An arginine followed by two prolines marks one edge of our site on the DUF6036 family nucleotidyltransferase from Roseivirga pacifica. Around that loop lie phenylalanines, aliphatic side chains and several aspartates, a mixture of oily and charged surface.

The target sequence is MNNLFNPDFIDFLTCFNRFGVKYILVGGYSVVLHGYPRTTGDMDLWTECSKENYGSIVRAFDCFDLPVFDMTEDNFLDTENLNVFRFGRPPVAIDLITKVTGLDFASAWNRKEVASFEGLSVNYLHLSDLKTTKLATGRPKDINDLQNLE

Our starting minibinder, 87 residues long, is RRKLTPEERERMRRELEERREAVERRGEADEEDIQAIRRIYRKYFGETKFGRFLFRYLRFAEDQGYDLLEAIRQVLEMLLRVVDAAQ

In silico complex, binder last:
Amino acid sequence: MNNLFNPDFIDFLTCFNRFGVKYILVGGYSVVLHGYPRTTGDMDLWTECSKENYGSIVRAFDCFDLPVFDMTEDNFLDTENLNVFRFGRPPVAIDLITKVTGLDFASAWNRKEVASFEGLSVNYLHLSDLKTTKLATGRPKDINDLQNLE
Amino acid sequence: RRKLTPEERERMRRELEERREAVERRGEADEEDIQAIRRIYRKYFGETKFGRFLFRYLRFAEDQGYDLLEAIRQVLEMLLRVVDAAQ
Repeated sequence: MNNLFNPDFIDFLTCFNRFGVKYILVGGYSVVLHGYPRTTGDMDLWTECSKENYGSIVRAFDCFDLPVFDMTEDNFLDTENLNVFRFGRPPVAIDLITKVTGLDFASAWNRKEVASFEGLSVNYLHLSDLKTTKLATGRPKDINDLQNLE
Repeated sequence: RRKLTPEERERMRRELEERREAVERRGEADEEDIQAIRRIYRKYFGETKFGRFLFRYLRFAEDQGYDLLEAIRQVLEMLLRVVDAAQ
């Protein structure tokens, strides 16, 4: 509970919040936040795919001392060819996701939930949206998550 | 993020490449390699959030019995890209 996020993920999200990045936590951490405790390693962040948000992300990366490498404005905005940018390696990776099948960012943003951990606000998927993503992917672990999410 | 002079970039690049060559010659990696890479990074960038994240990753890989040689290869390649981005 007190150790839900590793310290590096806390620092990363602190930088995101500081620069106003629009993001919603998805994937395994969002399942845990909805009350199904299970092991998760990677942090999956669905980010608004916009020029303004890209600029905020660049400033947040600088705050974290992380280069953006090959994530340029052009390829960040090109959701037809690239939807995920990974920083690190499993089981300790941060994924920036620019498109989630079955959901619209603006709508999910309006429904998003916020949790507080050690003074850090964390945006995460509303339960209904989380279930939508699990139904859309349908992997065995996704079906297992659905069974444990009311 | 700290900028490096052209001379600093070349020196750091050489140090990273020497460590990569040493690791490849042995065909294995150990904690001494982790510490050597950490010393190179800290020499040029000091203590940074990214640096802490990166070396905690290497410690985790070693502690959990993951392929440390491959983890070190990936970190060295990433740091060479960091050097190029530090202009």

Nothing here is measured in a lab: both the structures and the call on each effect come from computation.

The binder meets the target mainly through two helices. Helix 3 runs past target D8, F64 and the loop containing R89, while helix 4 faces P67, F69, D70 and R89. Every substitution is made in the binder, and each mutant is compared with the current lead, initially the starting design.

Is V82I, in helix 4, likely to strengthen binding?

Result: No, the prediction is that it weakens it. V82 rests against target P67 and F69, and with isoleucine the model cannot place the binder with confidence. Both side chains are hydrophobic, so the extra carbon may simply be too much for this spot.

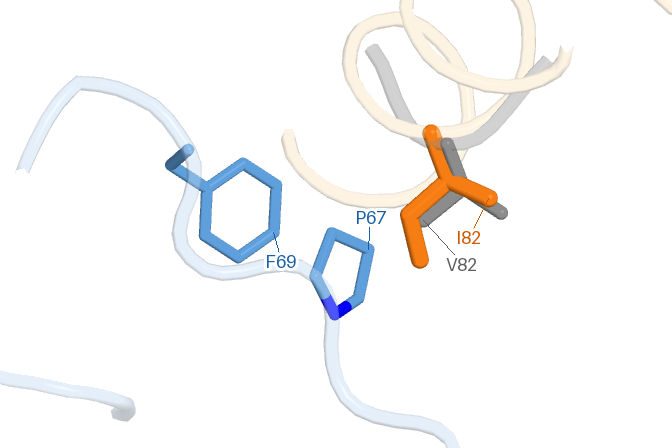
Binder V82I beside target P67 and F69, with the old side chain gray, the new one orange and target residues blue, as in all the close-ups. Only one of the repeated predictions is pictured each time, with dashes for its possible hydrogen bonds; the text counts only contacts that most of the models share.

Can you tell whether R81Q, one position earlier, compromises binding?

Result: Yes, predicted binding is compromised. R81 lies against target F69 and forms a salt bridge with D70. The mutant has no reliable docked arrangement, plausibly because glutamine is shorter and lacks the charge for that pairing.

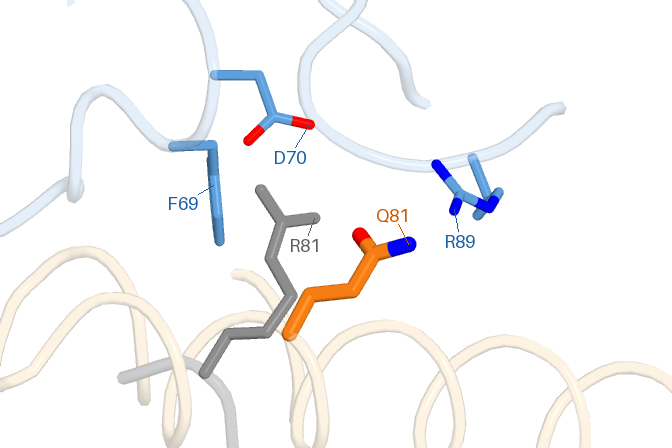
Binder R81Q near target F69, D70 and R89.

Does the K49A mutant, altered in helix 3, bind more tightly than the current lead?

Result: No, it is expected to bind less tightly. K49 leans on target F64 and makes a backbone hydrogen bond to D65. Alanine keeps the backbone, yet the modelled complex becomes uncertain, suggesting that lysine's long side chain contributes.

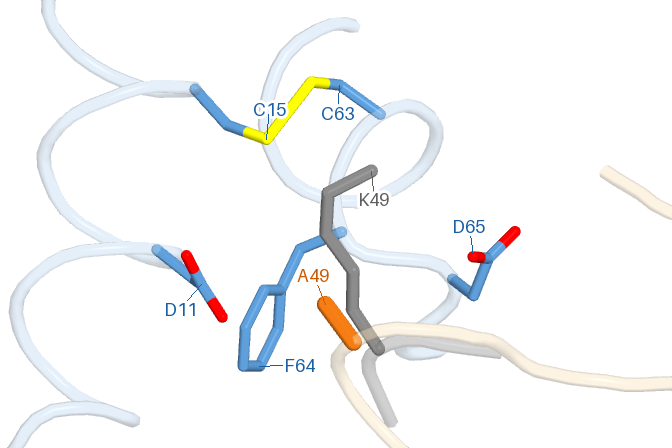
Binder K49A with target D11, C15, C63, F64 and D65.

Is E70K, in helix 4, likely to strengthen binding?

Result: No, it probably weakens it in the model. Binder E70 only grazes target R89, but with lysine there no dependable placement emerges. Putting a positive charge near an arginine could be responsible, though so faint a contact is thin evidence.

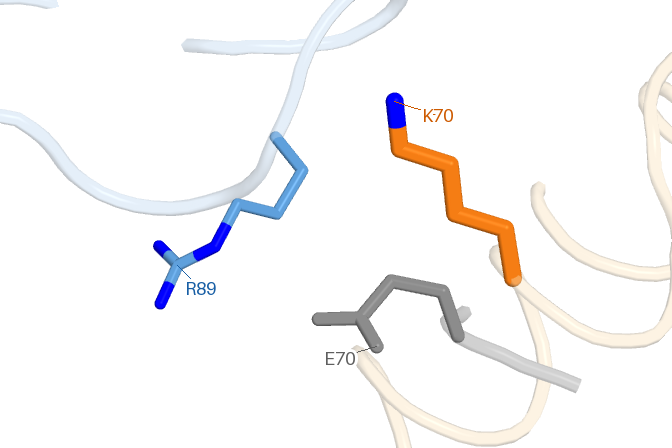
Binder E70K near target R89.

Would you say F60E, in helix 3, compromises binding?

Result: It doesn't; it is predicted to strengthen it. F60 covers target P91 and V92, whereas glutamate finds no lasting partner, and binder M78 also loses touch with target F69. These contacts do not explain the gain. F60E is carried forward into the current lead.

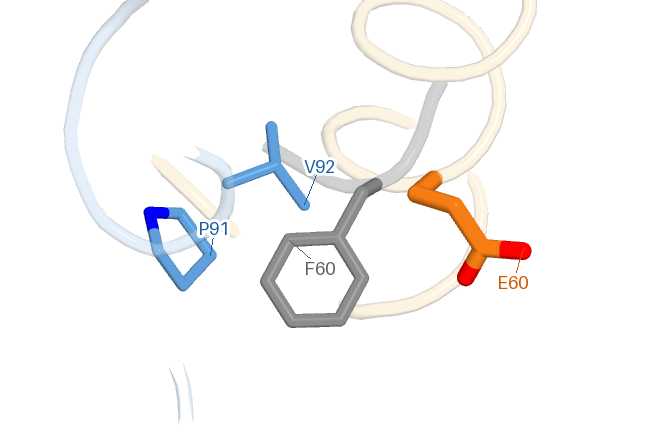
Binder F60E beside target P91 and V92.

Does R81K, which keeps the positive charge, bind more tightly than the current lead?

Result: No, computed binding is weaker. Lysine still lies against target F69, and binder F53 picks up target I94, but the salt bridge to D70 disappears. Charge alone seems insufficient; arginine's reach and broad, hydrogen-bonding tip probably matter.

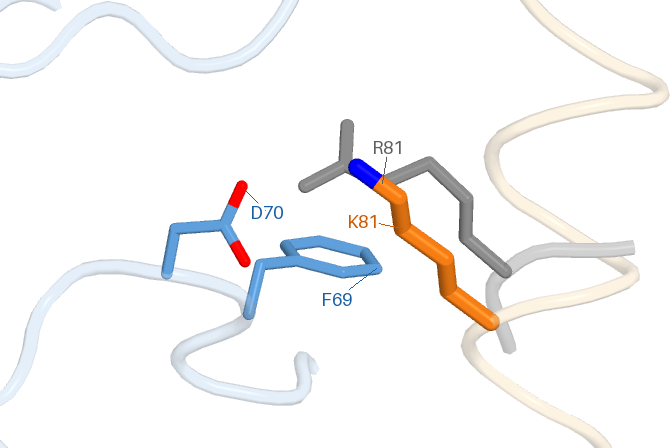
Binder R81K with target F69 and D70.

Is F50N, in helix 3, likely to strengthen binding?

Result: No, it is predicted to weaken it greatly. F50 makes a backbone-to-backbone hydrogen bond with target F64 and nestles against D65 and L66. With small, polar asparagine, the binder's position is in doubt. The ring may be what seats this stretch of backbone against the target.

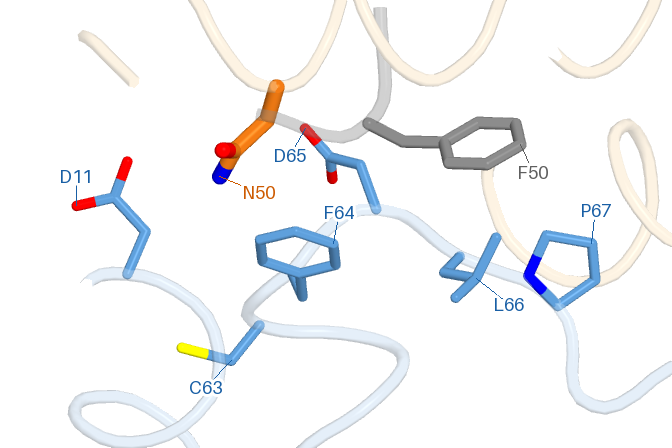
Binder F50N among target D11, C63, F64, D65, L66 and P67.

Do you think R81V compromises binding?

Result: Yes, predicted binding is severely compromised, and no convincing complex forms in the model. Short, branched valine cannot replace the salt bridge to target D70 and may not reach F69 either. Glutamine, lysine and valine all fall short of arginine here.

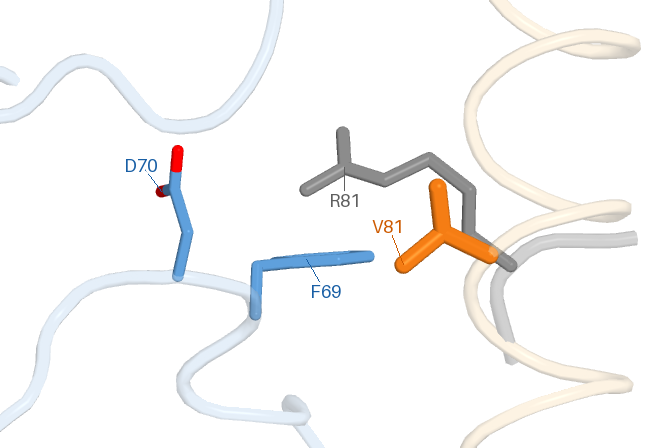
Binder R81V with target F69 and D70.

Does Y57M, in helix 3, bind more tightly than the current lead?

Result: Yes, the model expects it to bind more tightly. In the current lead, Y57 touches target V92; methionine reaches G88 and R89 as well. A flexible chain may follow this loop better than a rigid ring can.

Elsewhere, binder F50 gains contact with target P67, F53 with I94 and Q64 with P91, while binder R1 loses a backbone hydrogen bond to target D62. Y57M joins F60E in the current lead.

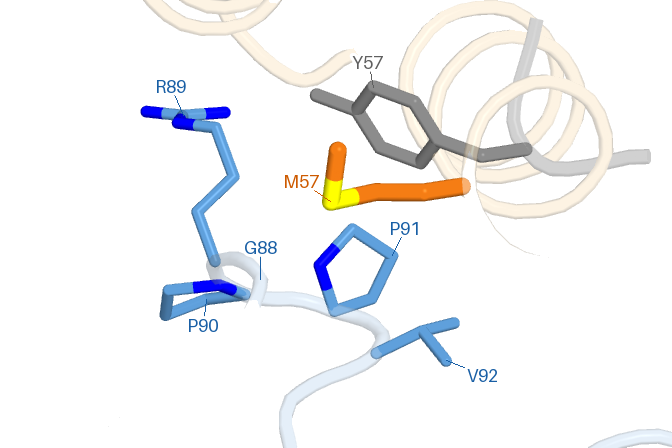
Binder Y57M against target G88, R89, P90, P91 and V92.

Is F53R/E70S, with substitutions in helices 3 and 4, likely to strengthen binding?

Result: No, it is expected to weaken it sharply, leaving the docking unresolved. F53 sits among target D8, F64, F87, G88, V92 and I94, a largely hydrophobic pocket where a charge could be costly. But serine also removes the acid near target R89, so we cannot assign the loss to either substitution alone.

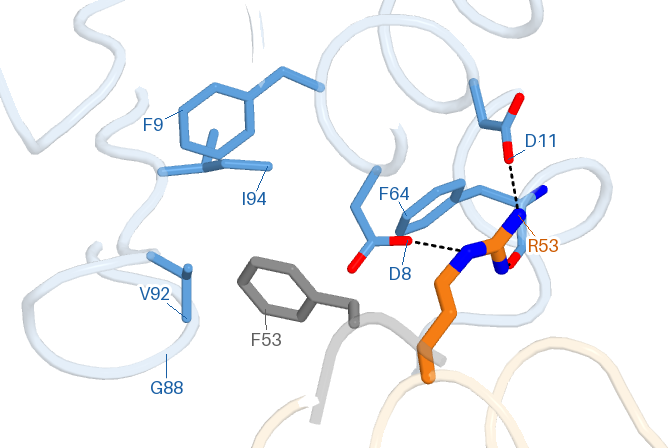
Binder F53R among target D8, F9, D11, F64, G88, V92 and I94.

Can you tell whether K49R/F53A, both in helix 3, compromises binding?

Result: No, predicted binding is intact, at about the same level. Arginine preserves K49's contact with target F64 and its hydrogen bonds to the C63 backbone and D65, though it approaches the like-charged target R18. Of F53's partners, alanine retains only D8.

Binder F50 trades target P67 for F64, M57 trades G88 and R89 for P91, and R1 regains its bond to D62. These shifts may offset the missing ring. The current lead stays as it is.

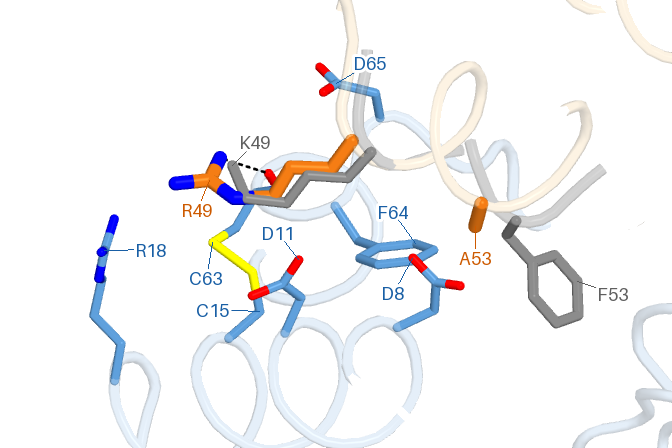
Binder K49R/F53A with target D8, D11, C15, R18, C63, F64 and D65.

Does R56F, in helix 3, bind more tightly than the current lead?

Result: No, far less tightly, according to the prediction. R56 lies along target P7 and D8 and forms a salt bridge with D8. Phenylalanine offers that aspartate no charge partner, which may be why the binder no longer settles into a credible position.

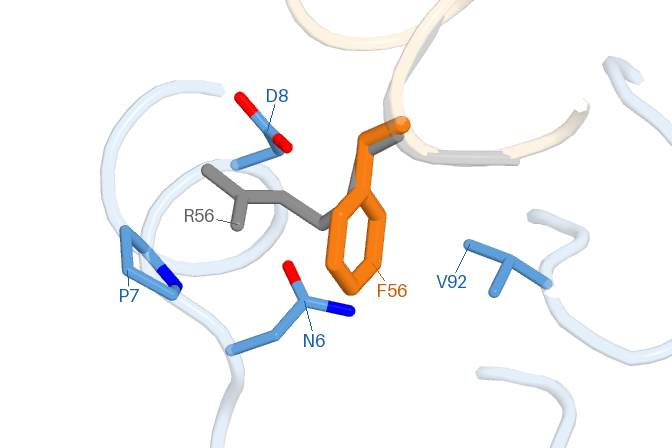
Binder R56F near target N6, P7, D8 and V92.

Is Q74F, in helix 4, likely to strengthen binding?

Result: Yes, the model suggests so. Q74 touches target R89 and hydrogen bonds to it; phenylalanine gives up the bond but lies against both G88 and R89. Glycine leaves backbone exposed and arginine can pack against aromatic rings, so a flat side chain plausibly suits this loop. Q74F enters the current lead.

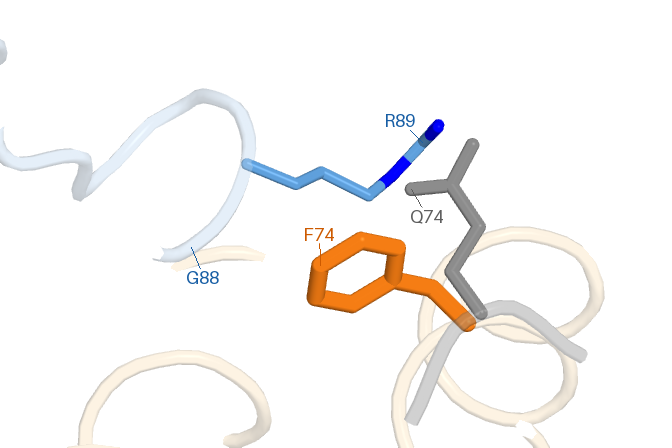
Binder Q74F against target G88 and R89.

Would you say K49V compromises binding?

Result: Yes, the computed loss is large, and the binder's placement becomes unreliable. K49 contacts target F64 and hydrogen bonds to the C63 backbone and D65. Valine, like alanine, is short and uncharged, whereas arginine is tolerated alongside F53A. A long, basic side chain appears to be preferred.

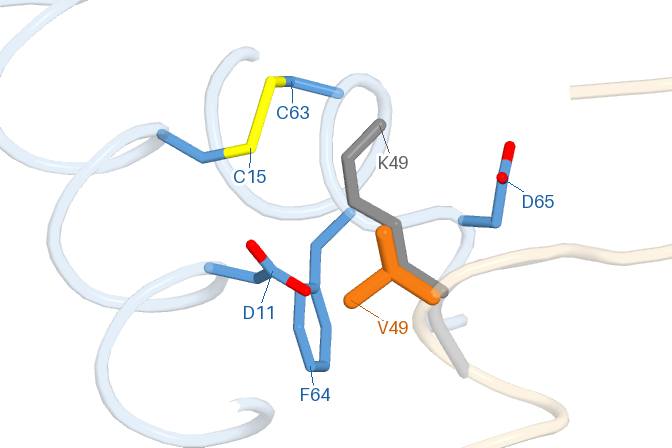
Binder K49V with target D11, C15, C63, F64 and D65.

Does R56W bind more tightly than the current lead?

Result: No, it is predicted to bind much less tightly, with no trustworthy arrangement of the complex. Tryptophan offers ample surface for target P7 but cannot form arginine's salt bridge to D8. Both aromatics fare badly here, pointing to lost charge, awkward bulk or both.

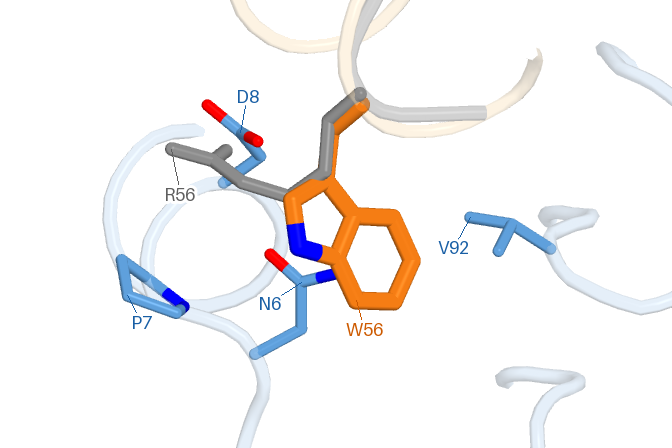
Binder R56W near target N6, P7, D8 and V92.

Is R1M/A71H, changing the N-terminal loop and helix 4, likely to strengthen binding?

Result: Yes, stronger binding is predicted. M1 keeps R1's backbone hydrogen bond to target D62 and its contact with P67. A71 scarcely reaches target R89, whereas histidine presses against it and hydrogen bonds to the P90 backbone. Binder E60 also gains target P91, while F50 loses P67.

Histidine's new contacts are a tempting explanation, but neither substitution is tested alone. Both pass into the current lead.

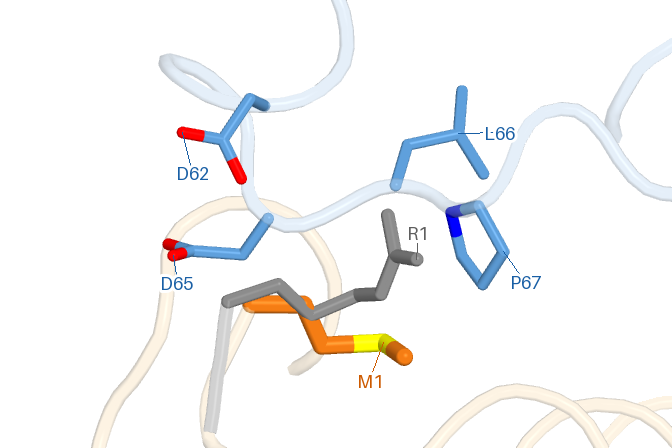
Binder R1M with target D62, D65, L66 and P67.

Do you think R59M/M78F, in helices 3 and 4, compromises binding?

Result: Yes, modelled binding suffers. Position 59 has no persistent target contact with either side chain. M78 touches target F69, and phenylalanine adds L66, but binder V82 loses target P67. The ring may displace its neighbor, although R59M could also contribute.

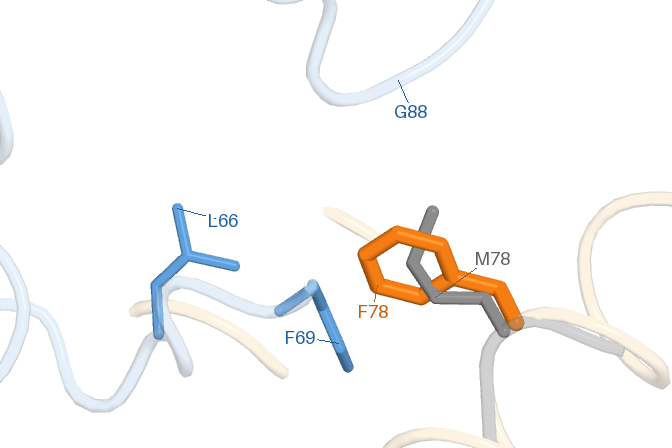
Binder M78F beside target L66, F69 and G88.

Does F53A on its own bind more tightly than the current lead?

Result: No, it is expected to bind about as tightly. Alanine keeps target D8 and F64 but gives up F87, G88, V92 and I94. Binder K49 also loses target D11, and M57 loses G88 and R89. The contacts do not explain why this costs so little, and they warn us that a well-surrounded residue need not be essential. The current lead keeps F53.

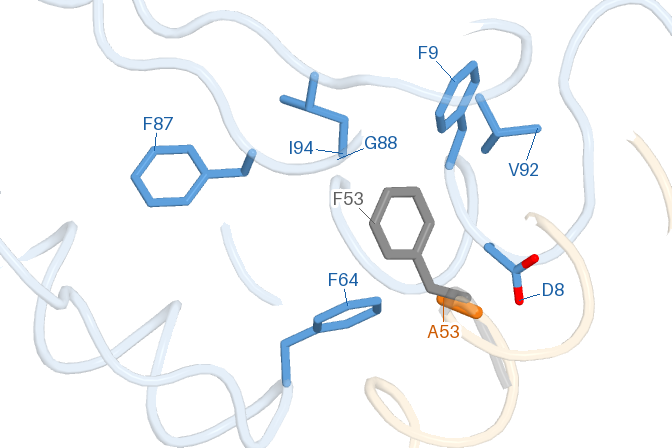
Binder F53A among target D8, F9, F64, F87, G88, V92 and I94.

Is L80R, in helix 4, likely to strengthen binding?

Result: No, the predicted effect is about neutral. Neither leucine nor arginine engages the target consistently, which probably explains the tolerance, although binder E60 slips away from target P91. The substitution is not kept.

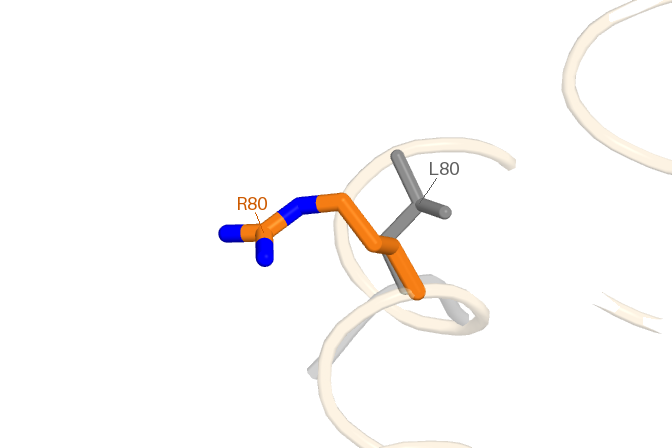
Binder L80R, with no target residue close enough to be drawn.

The best design overall carries R1M/Y57M/F60E/A71H/Q74F. Its modelled interface is confident, and its predicted binding is far better than that of the starting design.

Its sequence is MRKLTPEERERMRRELEERREAVERRGEADEEDIQAIRRIYRKYFGETKFGRFLFRMLREAEDQGYDLLEHIRFVLEMLLRVVDAAQ

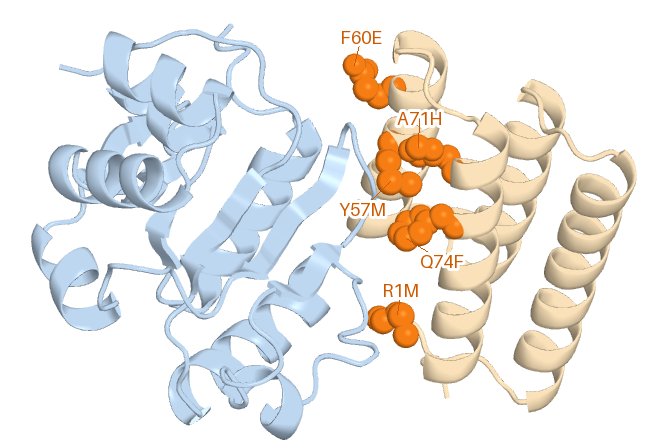
The whole final complex, with the target pale blue, the binder pale orange and side chains that differ from the start as orange spheres.

So what does this target want? The predictions favor arginines at binder positions 56 and 81, paired with target D8 and D70. Along the target's F64 to F69 stretch, they favor a long, basic side chain at binder 49, phenylalanine at 50 and compact valine at 82.

The gains cluster around the target's G88 to V92 loop. There the predictions favor flexible methionine at binder 57, an aromatic ring at 74, and glutamate over phenylalanine at 60, where E60 touches P91 and V92 in the final model. Histidine at 71 fits too, with the caveat that it arrives together with M1. Binder F53 fills a hydrophobic pocket yet can shrink to alanine, and position 80 accepts arginine.

The predictions argue against aromatics at binder 56, short side chains at 49, asparagine at 50, lysine at 70, isoleucine at 82, and even the conservative swap to lysine at 81. F53R and M78F also deserve caution, though each is seen only with a second substitution.